Designing a minibinder for a winged helix-turn-helix domain

The target is a bacterial winged helix-turn-helix domain-containing protein.

Target sequence: MSYAEFKSAIQHHLRKNRQGATWVELREALALPYDRACPEWTRRLEEEIGLVRRKGSGRALVWVLSSSSAAPSRAPQT

Starting binder sequence: SMSREEMREKVYEILRDYFIEYLDIFAKEGPADRADFINVVYNEFDGEEVDDEILEELIDEVLEELIEEFKDELEELRQQ

All structures and binding outcomes here come from computation, and none has been tested experimentally.

1. What does Y22F/D33L/D36S do to the starting binder? Its Y22, in helix 1, lies against target A37, C38 and P39 and hydrogen-bonds to the R36 and C38 backbone; loop residue D33 has no steady partner; and D36, in helix 2, pairs with target R43. Computed binding goes down. L33 reaches target P39, but F22 lacks the hydroxyl for those hydrogen bonds and S36 forms no salt bridge, losses that may outweigh the gain.

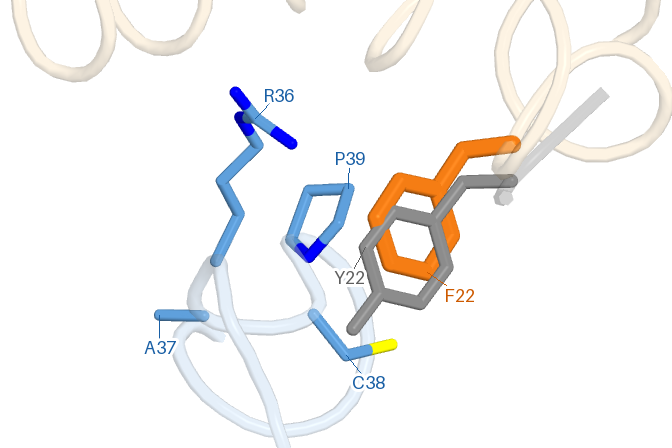
Y22F beside target R36, A37, C38 and P39, with the old side chain gray, the new one orange and the target blue. The close-ups each come from a single predicted structure, whose polar contacts are dashed; the text counts only contacts that most of the models share.

2. How does E21M/D36N/E44A compare with the start? Binder E21 grazes target residues 34–36, while D36 and E44 form salt bridges with target R43 and R36. The variant is expected to be a much weaker binder. N36 hydrogen-bonds to target R53, but A44 loses contact. Removing three acids beside an arginine-rich surface is a plausible cause.

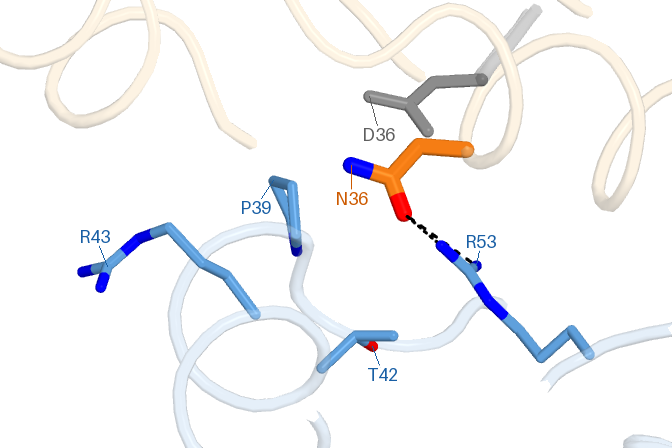
D36N with target P39, T42, R43 and R53.

3. What follows from I14D/F26W/Y42G? Binder I14 and F26 brush target R36 and P39, and Y42 rests against target R59. Computed binding drops sharply. W26 meets P39, but G42 scarcely reaches R59. Glycine may destabilize helix 2, and aspartate may disturb the packing of helix 1.

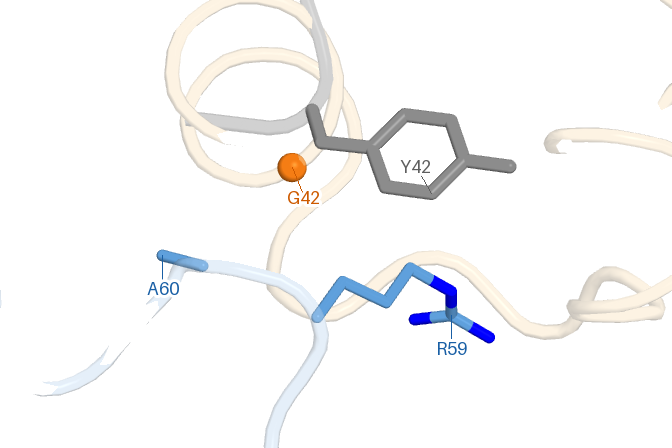
Y42G near target R59 and A60.

4. Y22Q/E44S/D52N changes the binder ring against target residues 36–39 and the acids paired with target R36 and R59. What happens? Predicted binding falls steeply, and no reliable bound arrangement emerges. Losing an aromatic surface and both charges together may be too much.

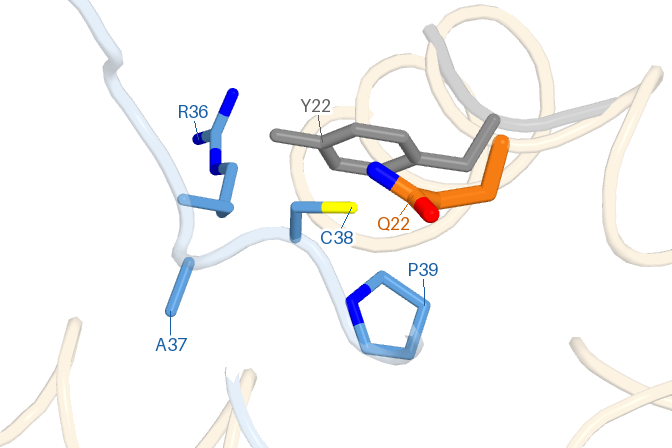
Y22Q, laid onto the earlier design's pose, with target R36, A37, C38 and P39.

5. What about N39E/D46E? Binder N39, in helix 2, touches target L61, while loop residue D46 contacts target A60 and hydrogen-bonds to the R59 backbone. This variant is expected to be a stronger binder and becomes the current lead. E39 forms a salt bridge with target R53, hydrogen-bonds to W63 and lies against L61 and W63; E46 bonds to the A60 backbone. Glutamate's reach and charge seem to suit the site around R53, though neither mutation is tested alone.

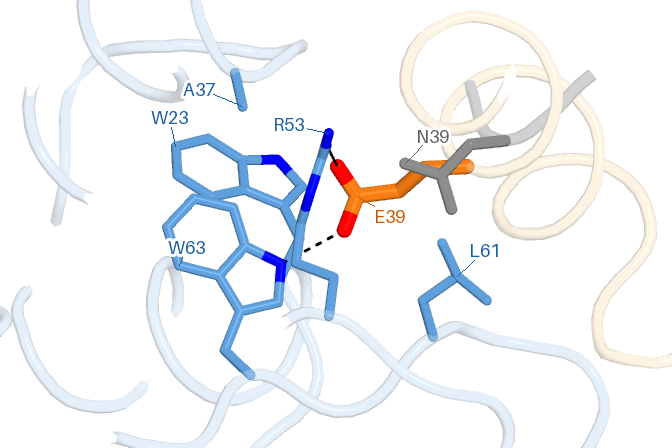
N39E among target W23, A37, R53, L61 and W63.

6. How does the current lead respond to E39Q/Y42P/E48L? Binder E39 engages target R53, L61 and W63, Y42 leans on target R59, and E48's backbone bonds to R59. Computed binding goes far down, leaving no trustworthy pose. Glutamine cannot form a salt bridge, and proline probably distorts helix 2.

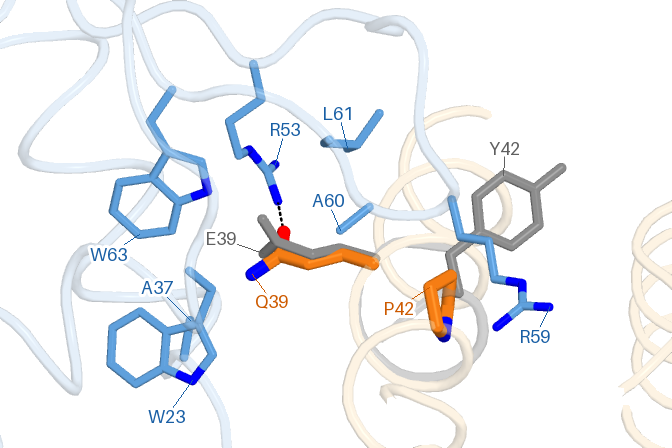
E39Q and Y42P with target W23, A37, R53, R59, A60, L61 and W63.

7. Y22R/E39Y/V50Y alters the binder's contacts with target C38 and P39, with R53, and, through V50's backbone, with R59. Where does that lead? A much weaker binder is expected, and its placement is uncertain. R22 may be repelled by target R36, while Y39 offers R53 no negative charge.

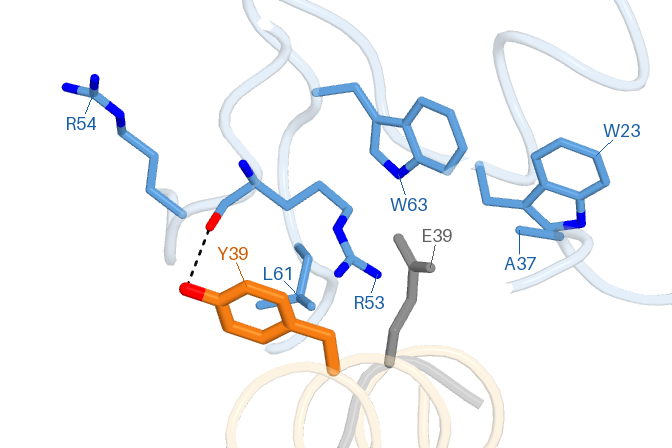
E39Y with target W23, A37, R53, R54, L61 and W63.

8. What comes of I25E/A35L/D36S? Binder I25 touches target P39 and E40, A35 just reaches target R53 and L61, and D36 pairs with target R43 and R53. Computed binding goes up, making this the current lead. L35 settles against R53 and L61, and S36 hydrogen-bonds to R53. The larger nonpolar side chain in helix 2 plausibly offsets the lost salt bridges and E25's like charge near target E40.

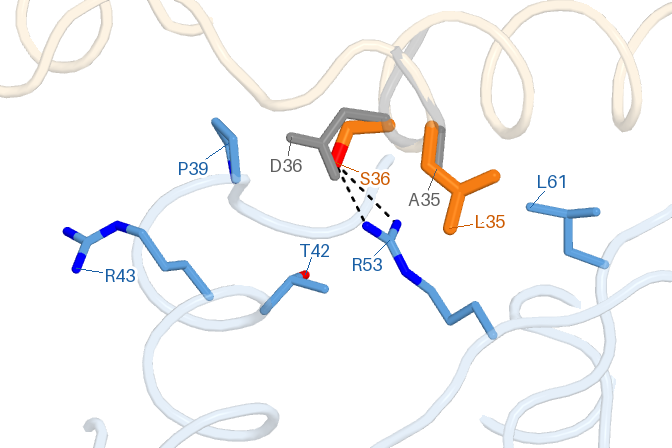
D36S and A35L beside target P39, T42, R43, R53 and L61.

9. How does Y22E/E25Q/E39F fare? Binder Y22 covers target residues 36–39, E25 sits near target E40, and E39 binds target R53 and W63. Predicted binding falls heavily, with no dependable pose. Any relief of repulsion at position 25 is probably swamped by losing the ring at 22 and the acid at 39.

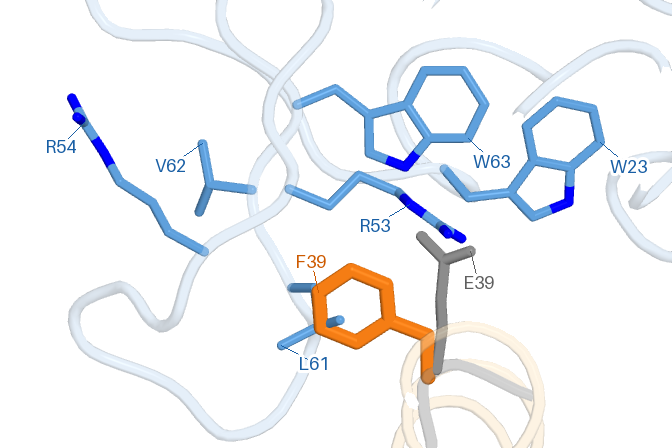
E39F, laid onto the earlier design's pose, with target W23, R53, R54, L61, V62 and W63.

10. And Y18S/Y42R/D52M? Binder Y18 lies against target R36 and P39, Y42 against target R59, and D52, in helix 3, pairs with target K55 and R59. The variant is expected to bind far more weakly and cannot be placed reliably. Serine likely leaves a gap, while the other mutations make the surface facing R59 more positive.

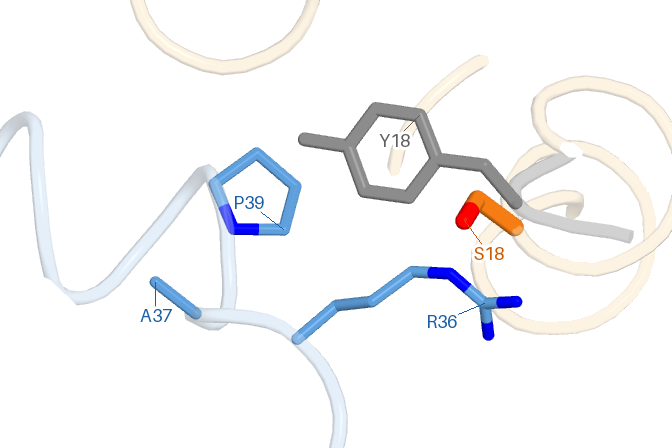
Y18S, laid onto the earlier design's pose, with target R36, A37 and P39.

11. What does Y18K/Y22K/E25Q do, replacing both binder tyrosines at target residues 36–39 and the acid near target E40? Computed binding plunges, and no convincing complex forms. Flexible, positive lysines are probably poor substitutes for flat rings beside target R36 and P39.

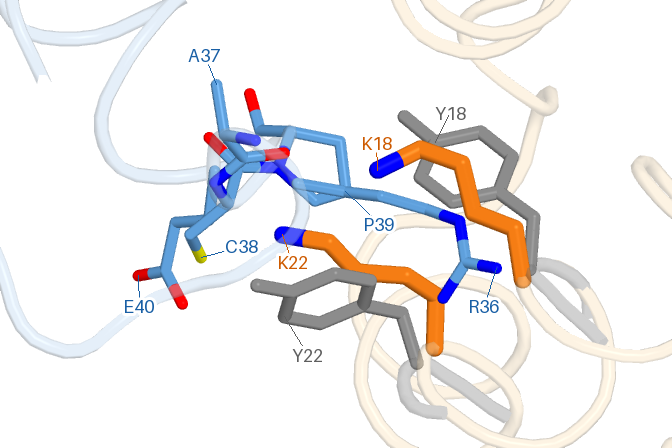
Y22K and Y18K, laid onto the earlier design's pose, with target R36, A37, C38, P39 and E40.

12. What happens with Y22F/D33L on the current lead? Binder Y22 hydrogen-bonds to the target's R36 and C38 backbone, and D33 sits near the like-charged target E46. Computed binding is essentially unchanged, so the lead stays. F22 still touches target C38 and P39, and L33 meets P39 and R43. The ring appears to matter more than its hydroxyl, although L33 may be compensating.

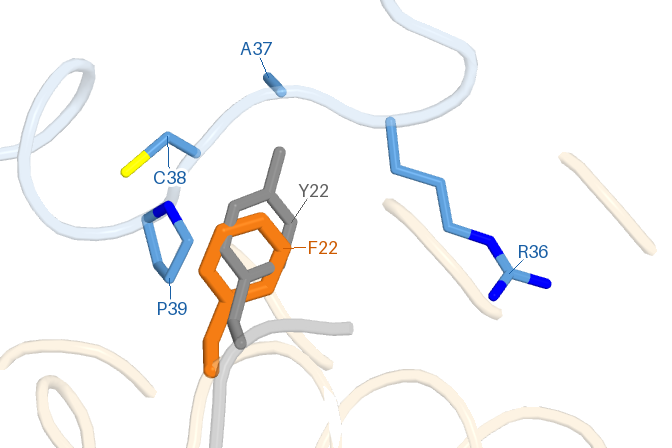
Y22F with target R36, A37, C38 and P39.

13. Binder loop residues E48 and V50 both hydrogen-bond to target R59 through their backbones. What does E48L/V50Y bring? A weaker binder is expected. Y50 adds contacts with R59, but L48 nearly lets go, and binder F45 and E46 lose hydrogen bonds to R59 and A60. The loop's shape may count for more than added side-chain contact.

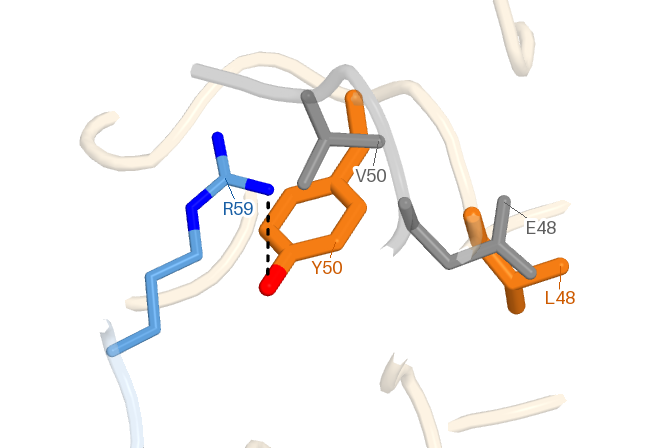
V50Y and E48L around target R59.

14. How about E25Q/E46R/D52E? Binder E25 neighbors target E40, E46 bonds to the target's R59 and A60 backbone, and D52 pairs with target K55 and R59. Computed binding goes down a long way. R46 loses its backbone partners, and E52 only grazes K55 and R59. Reversing a charge beside this basic loop probably contributes.

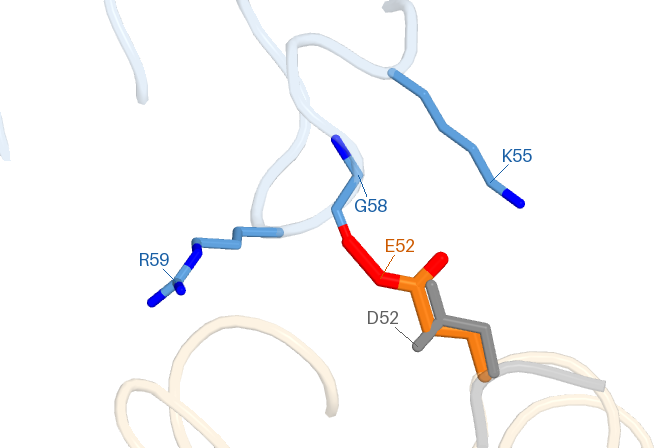
D52E near target K55, G58 and R59.

15. What is the effect of E21Q/F26I/S36D? Binder E21 pairs with target R36, F26 touches target P39, and S36 hydrogen-bonds to target R53. Computed binding rises, and the variant takes over as the current lead. Q21 hydrogen-bonds to target D35 and R36, D36 touches P39 and regains its R53 salt bridge, and I26 has no steady contact. A neutral amide may suit the oppositely charged D35 and R36, but the credit cannot be divided.

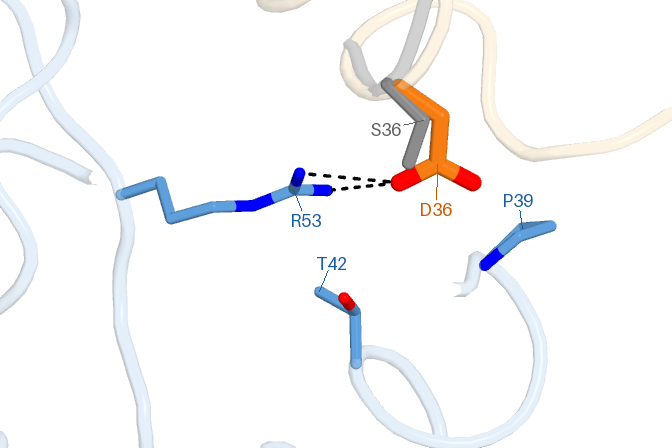
S36D with target P39, T42 and R53.

16. What does D52E/L55K do in helix 3, where binder D52 pairs with target K55 and R59, and L55 skims R59? The result is expected to be a weaker binder. Neither new residue holds a steady contact, though binder E56 picks up target K55. Aspartate's shorter reach may fit better, and the added lysine may repel the basic loop.

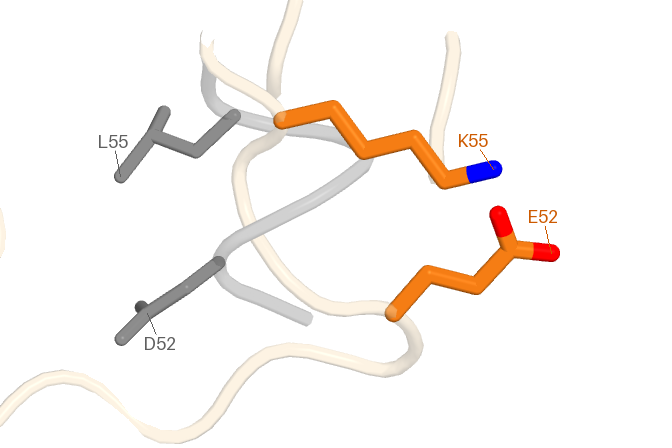
D52E and L55K, with the old binder laid onto the new pose and no target residue close enough to draw.

17. How does D36N/Y42A compare, given that binder D36 contacts target P39 and R53, and Y42 rests on target R59? Computed binding stays about level, and the lead is kept. N36 touches P39 and hydrogen-bonds to R53, while A42 still meets R59. Neither the charge at 36 nor the ring at 42 seems essential here.

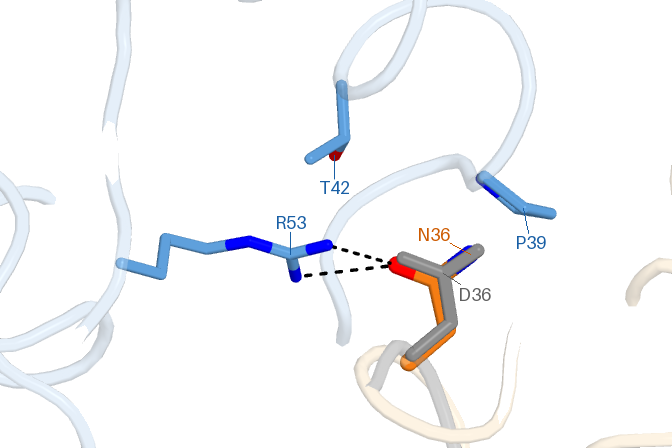
D36N with target P39, T42 and R53.

The best design is variant 15, carrying E21Q/I25E/F26I/A35L/N39E/D46E, with D36 restored. It is expected to be a much stronger binder than the start, and its interface is modelled with confidence.

Final binder sequence: SMSREEMREKVYEILRDYFIQYLDEIAKEGPADRLDFIEVVYNEFEGEEVDDEILEELIDEVLEELIEEFKDELEELRQQ

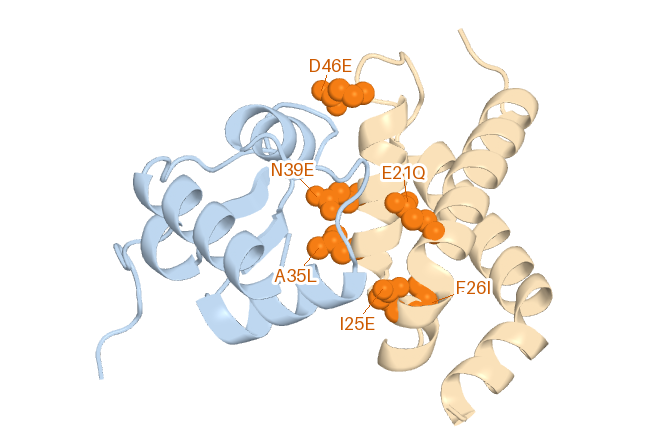
The final complex, with the target pale blue, the binder pale orange and side chains that differ from the start as orange spheres.

The predictions favor three contact regions, though the mutations came in groups and individual roles remain inferences. Against the target's 35–39 stretch, they favor aromatic rings at binder positions 18 and 22, with a hydrogen-bonding amide at 21. Against target R53, L61 and W63, they favor leucine at binder 35, glutamate at 39 and a small polar residue at 36. Around target K55, R59 and A60, they favor aspartate at binder 52, an acid at 46 and an undisturbed backbone from 45 to 50.

They disfavor polar or charged replacements for the rings at binder 18 and 22, aromatics at 39, glycine or proline at 42, lengthening or neutralizing D52, and new positive charges facing the target's arginines.